# Side-chain swaps in a minibinder against a bacterial aldolase

The surface covered by this 66-residue minibinder lay on a putative bacterial 4-hydroxy-4-methyl-2-oxoglutarate aldolase. It took in the target's N-terminal tail and first helix, an alanine-rich helix near the C-terminus, and neighbouring loops bearing charged side chains.

Target sequence: MDMSMHDKLVALDTCAVSDALDSLGLPGAALGLHAVAGERRLAGEAVTVDLIEADSTTTSPRHLCTAAVDASGPDKVIVVAHHGRTHVAGWGGVLSAGAVARGAEGVIVDGAVRDLDEARQFGLTLYAATAVPVTARKRIVERDWNITVEIAGVRVDPGDYVLADGSGVVFIPRDRLDEILSIAETIAAKEARMLARVRAGEPVATVMSANYETMLDREALR

Starting binder: MDKGLTRAERKRERAEKKVAKYEKKYAEYEKILAENGWDPPDFDNPEAAKHQTARRIIDTYKERYL

A model of the two together, with the target as the first chain:
């Protein structure tokens, strides 16, 4: 009897998943992103958006992020590649209302966002680098959506898995999810055992010295 | 049209079903560990890992929605 991959992911933290990725030599931790509205946790499958700066020749068939919002829903996370821009918003209030109406798990933007008071009022879980009041209009357009993007230094394909919590955001390649979850579950189980021993009064130096140094590299010592 | 439950009530009902499902799985893994003489938690034992994962899933849904 197998447990669902989504439920397994929801029950892990970003640190355990990041450690699992690290053990496989994979990137995945997105730097500099924080919860700015809503809950301090989210998990789901990525619906991606790529944003670019507008110029005199730039055209776009739609207002930014709207197709991703309409394609979102339960178990989806809207992932907006704003490419570190903090001088202009890549997400705002009408989009937040739309995401909540669709039942999206949340939104992640690697740059500035606006209308945070509205996002908080709507209960949208929103991760971003910072806030800015400056509109995207005439400054930022959507290049495309549902494509591979680079966000906060991580390559993210549509449908990749996202986990976010108080430590930040990690992305998990869809085709490696089973392997990464298995390793992360082992790490989390060991940490839970160590935590229980510390809470029971065992010296931290004792609990951590024997198990922590060999947690991911059992054969290194022979 | 959904006339019976709010969004929050639907989330709570979903969480209750998840907890019931995983409480059953947790009990199954606990029985396997006891029958085989394994001392949980043992992070190198796959059945111990499943046991702990089921515990974490239960606790997460209870904490967030119940």
């Amino acid at each position: 009897m197998d447990m669902s991959m989504h439920d397994k992911l929801v029950a892990l933290d970003t640190c355990a998943v990041s450690d699992a990725l690290d053990s496989l030599g994979l990137p995945g931790a997105a730097l500099g992103l924080h919860a700015v509205a809503g809950e301090r946790r989210l998990a789901g499958e990525a619906v991606t958006v790529d944003l670019i700066e507008a110029d005199s020749t730039t055209t776009s068939p739609r207002h930014l992020c709207t197709a991703a919002v309409d394609a979102s829903g339960p178990d989806k996370v809207i992932v907006v590649a704003h490419h570190g821009r903090t001088h202009v918003a890549g997400w705002g209030g009408v989009l937040s209302a739309g995401a909540v109406a669709r039942g999206a798990e949340g939104v992640i933007v690697d740059g500035a966002v606006r209308d945070l008071d509205e996002a908080r009022q709507f209960g949208l879980t929103l991760y971003a680098a910072t806030a800015v009041p400056v509109t995207a209009r005439k400054r930022i357009v959507e290049r495309d959506w549902n494509i591979t993007v680079e966000i906060a230094g991580v390559r993210v394909d549509p449908g990749d898995y996202v986990l976010a919590d108080g430590s930040g955001v990690v992305f998990i390649p869809r085709d490696r999810l089973d392997e990464i979850l298995s390793i992360a579950e082992t790490i989390a189980a060991k940490e839970a055992r160590m935590l229980a021993r510390v809470r029971a009064g065992e010296p931290v130096a004792t609990v951590m010295s024997a198990n922590y140094e060999t947690m991911l590299d059992r054969e290194a010592l022979r | 049209m959904d006339k019976g439950l709010t969004r929050a009530e639907r989330k709570r009902e979903r969480a209750e079903k998840k907890v019931a499902k995983y409480e059953k799985k947790y009990a199954e893994y606990e029985k396997i560990l006891a029958e085989n003489g394994w001392d949980p938690p043992d992070f190198d034992n796959p059945e111990a890992a499943k046991h702990q994962t089921a515990r974490r899933i239960i606790d997460t849904y209870k904490e967030r929605y119940l």

All structures and effects described here were predicted by a structural model and, however plausible, were not verified by experiment. Each round began from the parent sequence, meaning the best design up to that point.

Round 1. The swap T53A shortened a threonine in the binder's second helix that touched target M3 and E185. Predicted affinity held steady, and the swap was not kept. The alanine still reached M3 while binder R56 took over the E185 contact, perhaps compensating.

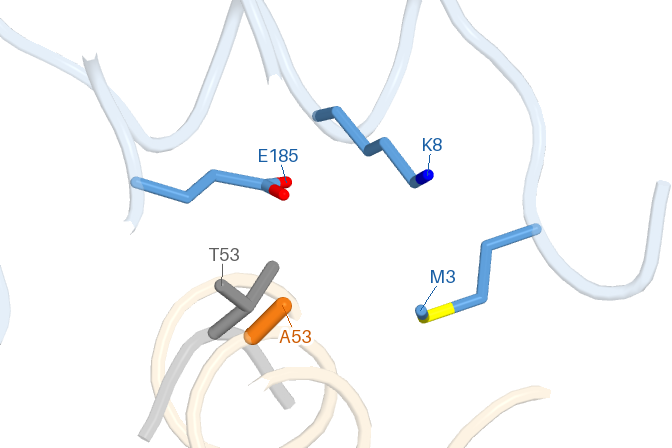
T53A near target M3, K8 and E185, with the old side chain gray, the new one orange and target residues blue. Only one of the repeated predictions is pictured each time, with dashes for its possible hydrogen bonds; the text follows the consensus of the predictions, so the two can differ.

Round 2. F43P/T53A repeated that swap and also replaced a loop phenylalanine lying against target A189 and K190. Computed binding hardly moved, so the parent sequence stayed. The proline found no lasting partner, while binder R56 formed a salt bridge with target E185. The aromatic ring appeared dispensable.

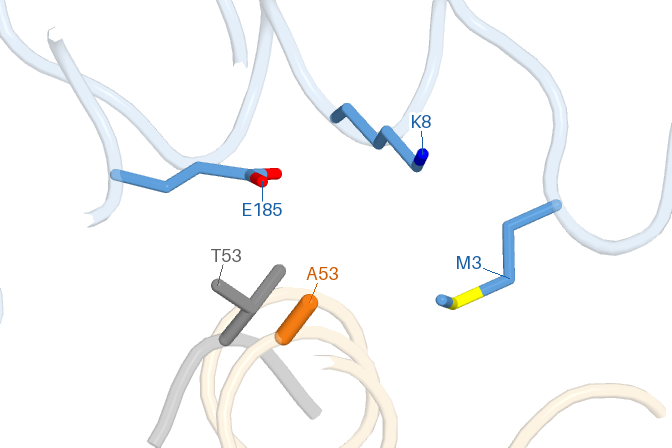
T53A beside target M3, K8 and E185.

Round 3. F43Y/R56Y put tyrosines in place of the same phenylalanine and a second-helix arginine resting on target A188. Predicted affinity fell, and the pair was dropped. The binder could no longer be placed reliably on the target, leaving no contacts to show which swap was responsible.

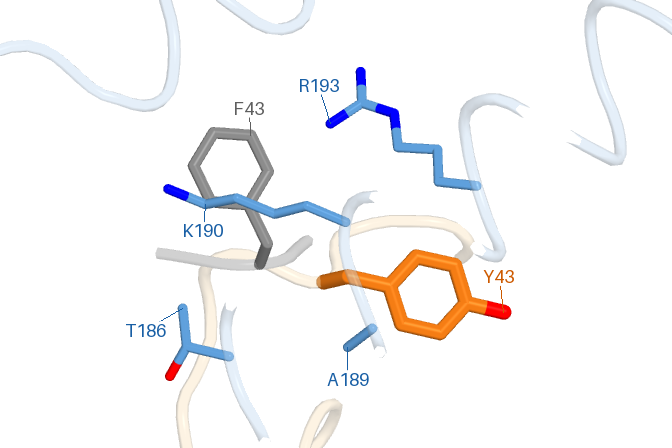
F43Y with target T186, A189, K190 and R193.

Round 4. R64M replaced an arginine near the end of the second helix that made a salt bridge with target E39 but also pressed against target R41. Computed binding went up, and the swap entered the parent sequence. Methionine still lay against R41, so relieving the repulsion between positive charges probably outweighed losing the salt bridge.

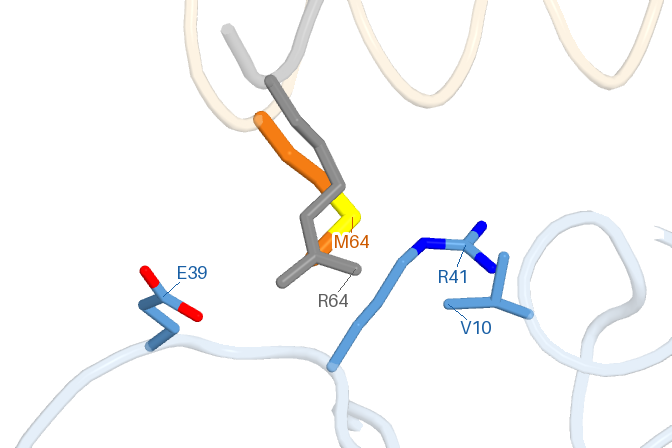
R64M with target V10, E39 and R41.

Round 5. F43P, this time alone, removed the loop phenylalanine, which now touched target A189 and R193. With predicted affinity essentially unchanged, the swap was set aside. Proline retained only the R193 contact, again suggesting that the aromatic ring added little.

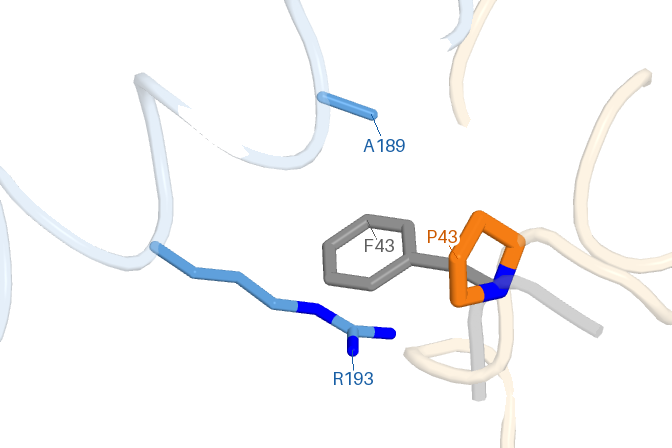
F43P beside target A189 and R193.

Round 6. T60F enlarged a second-helix threonine that sat against target A11. Computed binding stayed level, and threonine remained. The phenylalanine also reached target V10 and R41, but binder Y61 lost V10 and binder M64 lost R41. The ring seemed merely to take over its neighbours' contacts.

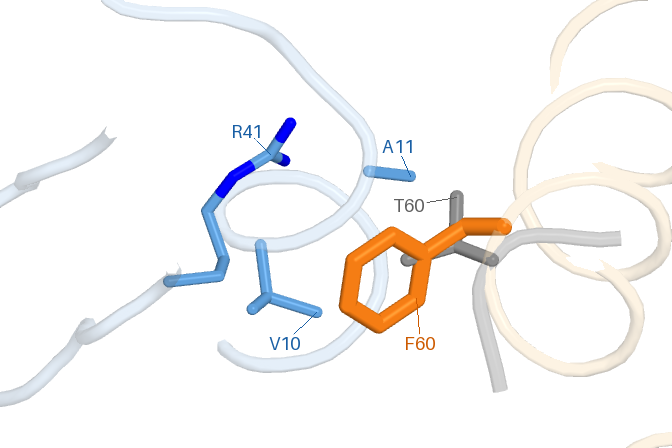
T60F with target V10, A11 and R41.

Round 7. F43I put a branched aliphatic side chain where phenylalanine met target A189 and R193. It made no appreciable difference to predicted affinity and was not retained. Isoleucine settled against target T186 and A189, apparently an even trade.

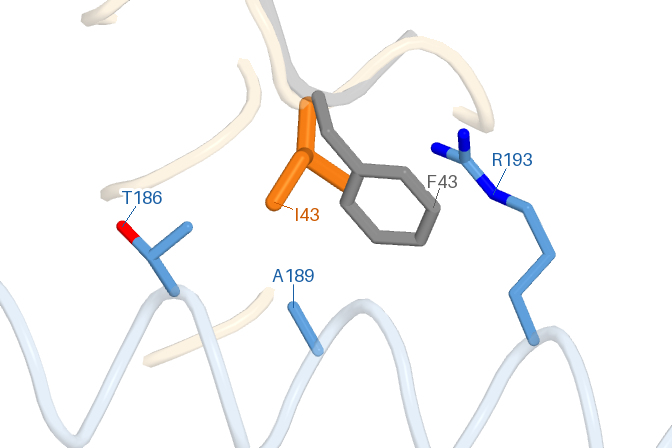
F43I with target T186, A189 and R193.

Round 8. R7Y changed a first-helix arginine that touched target V100 and hydrogen-bonded to the backbone of target A104. Predicted affinity rose, and the tyrosine was carried forward. It preserved both interactions and spread across target G103, G123 and L124. Glycines leave the backbone accessible, which likely gave the flat ring a close-fitting surface.

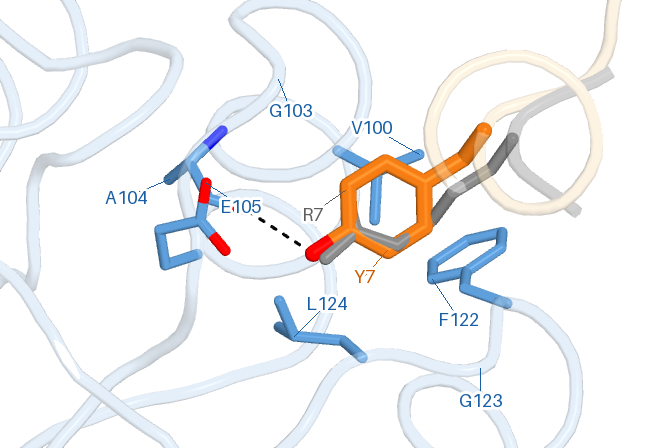
R7Y among target V100, G103, A104, G123 and L124.

Round 9. K25M replaced a first-helix lysine hydrogen-bonded to the backbone of target D2. Computed binding went up, giving a new parent sequence. The methionine lay along target M1, D2 and M3. Although some contacts elsewhere lapsed, nonpolar packing against this methionine-rich tail was probably worth more than a hydrogen bond competing with water.

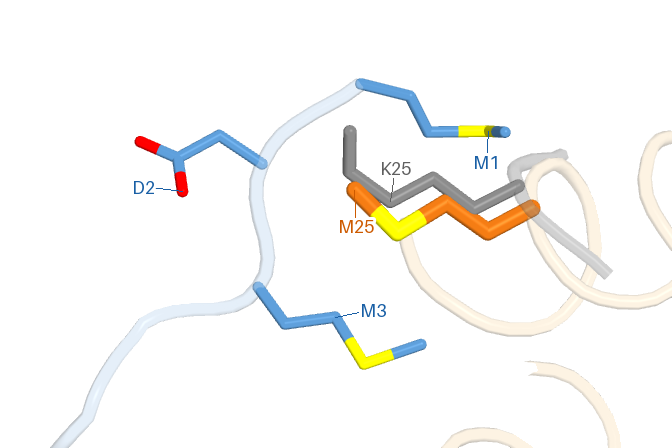
K25M beside target M1, D2 and M3.

Round 10. M64R restored arginine where methionine now touched target V10, R40 and R41 and made a backbone hydrogen bond to R40. Predicted affinity fell, so methionine stayed. The arginine contacted only R41, bringing like charges together again and supporting the interpretation of round 4.

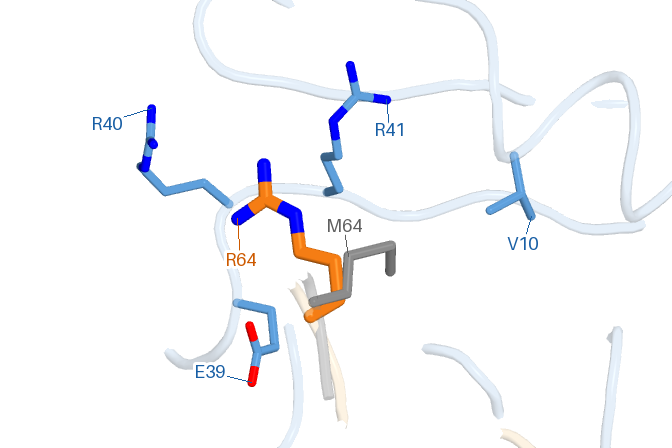
M64R with target V10, E39, R40 and R41.

Round 11. P41L/Y65W changed a loop proline that grazed target R193 and a second-helix tyrosine resting on target R40. Together they raised computed binding, and both were kept. Leucine remained at the fringe of R193, while tryptophan lay against R40. Its broader ring may have covered the arginine better, but neither swap was tested alone.

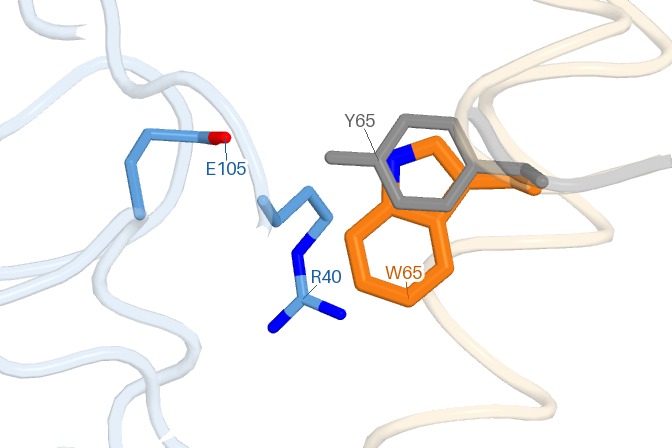
Y65W near target R40 and E105.

Round 12. K50E reversed the charge of a second-helix lysine that leaned on target M3. Predicted affinity was much the same, and the parent sequence stood. The glutamate only brushed target M3 and K8, forming no salt bridge that might have rewarded its negative charge.

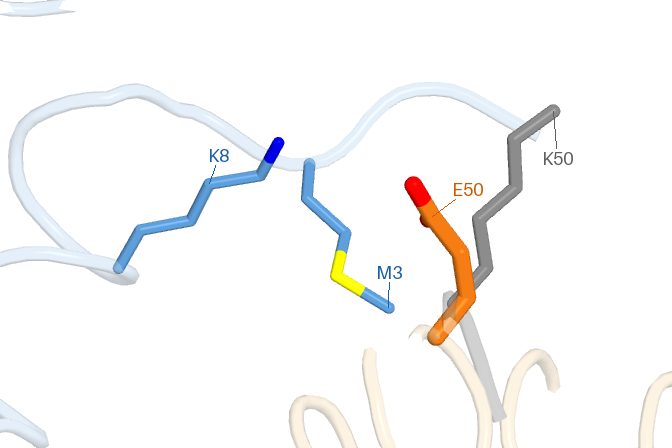
K50E near target M3 and K8.

Round 13. E28K reversed the charge of a first-helix glutamate in marginal contact with target M1. Computed binding showed no real change, and the swap was left behind. The lysine had no consistent partner, as might be expected at the rim of an interface.

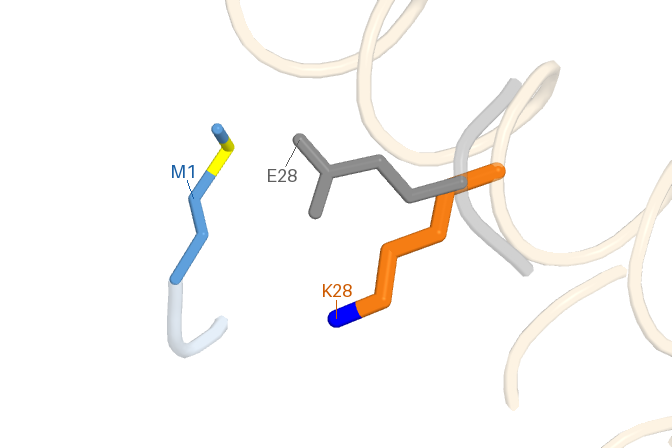
E28K near target M1.

Round 14. K11M/Y29W altered the first helix, where the lysine bonded to the backbone of target G103 and paired with target E105, and the tyrosine touched target M3. Predicted affinity stayed about level, and neither swap was adopted. Methionine gave up those polar interactions, but tryptophan added target M1 and binder R14 formed a salt bridge with E105. Gains and losses may have cancelled.

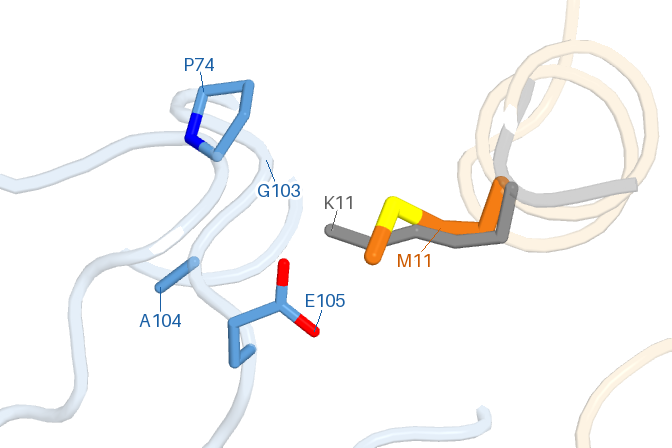
K11M with target P74, G103, A104 and E105.

Round 15. F43P/A49I replaced the loop phenylalanine on target A189 and R193, along with a second-helix alanine that lacked any stable target contact. Computed binding went up, and both joined the parent sequence. Proline met target A189, K190 and R193, and isoleucine reached target E185 and T186. Since F43P alone had been neutral in an earlier parent sequence, isoleucine's longer reach was the likelier cause, though the two may have cooperated.

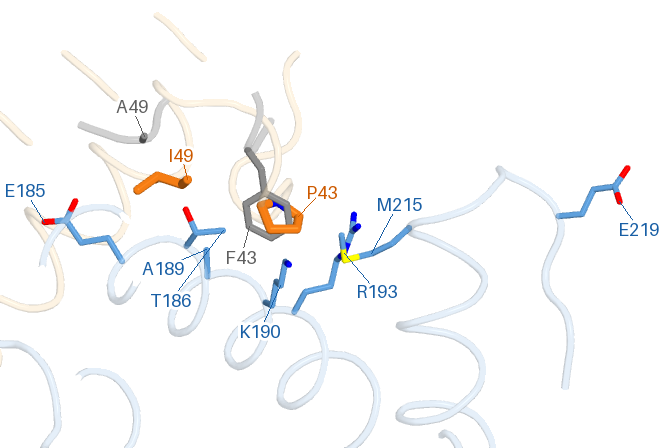
F43P/A49I with target E185, T186, A189, K190 and R193.

Round 16. K24Y exchanged a first-helix lysine that had no regular partner on the target. Predicted affinity barely shifted, so lysine remained. The tyrosine touched target M1, and binder D39 gained a salt bridge with target R193. The contacts did not explain why these additions brought no benefit.

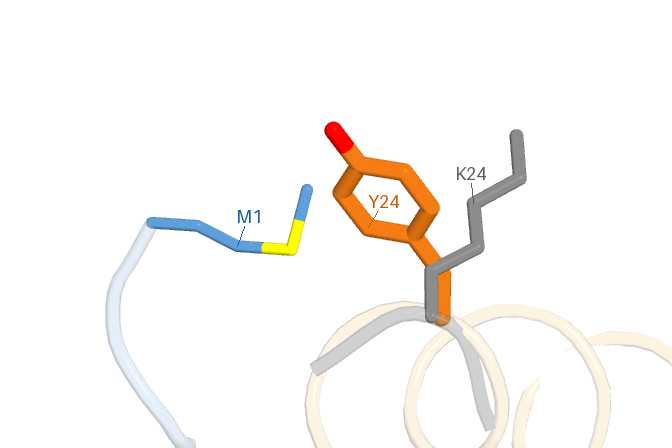
K24Y beside target M1.

Round 17. K21T shortened a first-helix lysine that skimmed target D2 and S4. Computed binding was comparable, and the parent sequence was retained. Threonine made no persistent contact, suggesting that the lysine's glancing ones had mattered little.

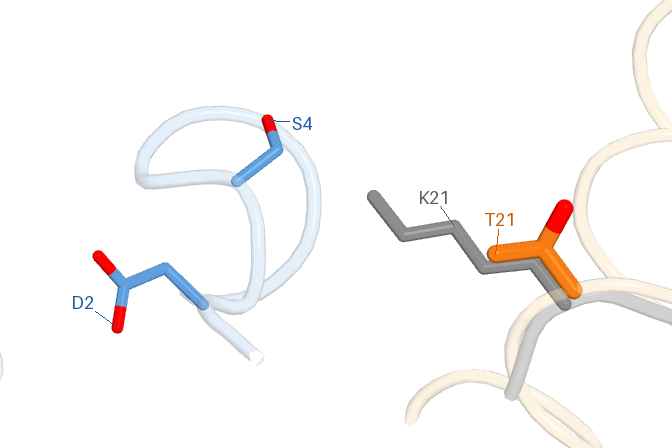
K21T near target D2 and S4.

Round 18. M25W/W65D changed the methionine lying along target M1, D2 and M3 and the tryptophan on target R40. Predicted affinity fell, and both swaps were discarded. Binder W25 kept the tail contacts, whereas binder D65 lost R40 despite its complementary charge. Losing the aromatic cover was a plausible cause, but binder R10 and K11 also lost hydrogen bonds to the target backbone, and the swaps were not separated.

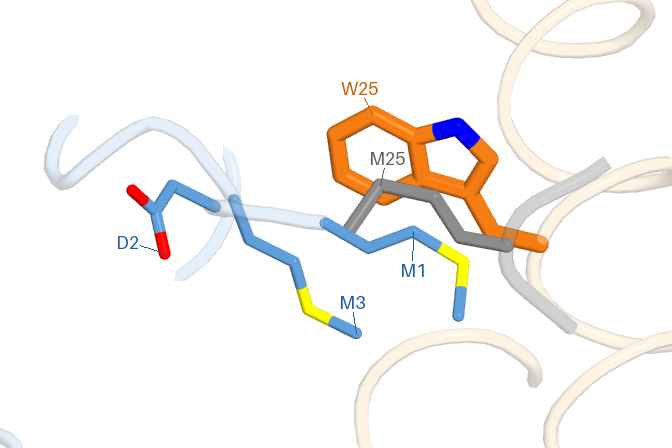
M25W beside target M1, D2 and M3.

The best design was the parent sequence from round 15, carrying R7Y/K25M/P41L/F43P/A49I/R64M/Y65W. Its predicted affinity ranked far above that of the start, and its interface was modelled with confidence.

Final binder: MDKGLTYAERKRERAEKKVAKYEKMYAEYEKILAENGWDPLDPDNPEAIKHQTARRIIDTYKEMWL

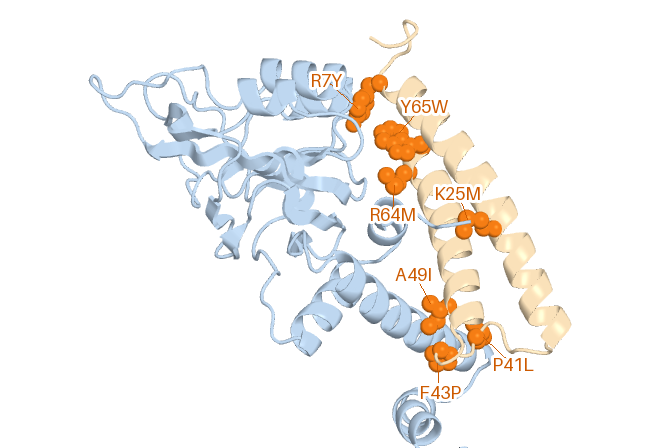
The whole final complex, with the target pale blue, the binder pale orange and side chains that differ from the start as orange spheres.

The predictions favored uncharged packing around a constant centre. There, binder K18, Y22 and Y61 made polar interactions with target D7, binder R14 paired with target D75, and binder I57 rested on target D7 and A11. None of these was swapped, so their preferences remained untested.

Around that centre, computed binding was best with tyrosine at binder position 7 over target G103 and G123, methionine at 25 along the target's tail, and methionine at 64 beside target R41. Paired swaps gave less certain support to tryptophan at 65 on target R40 and isoleucine at 49 against target E185 and T186. Binder position 43 accepted phenylalanine, isoleucine or proline, while extra bulk at 24 or 60 and charge reversals at 28 or 50 brought no predicted gain. The choices to avoid, according to the predictions, were arginine at 64, close to the positive charge of target R41, and the combinations F43Y/R56Y and M25W/W65D.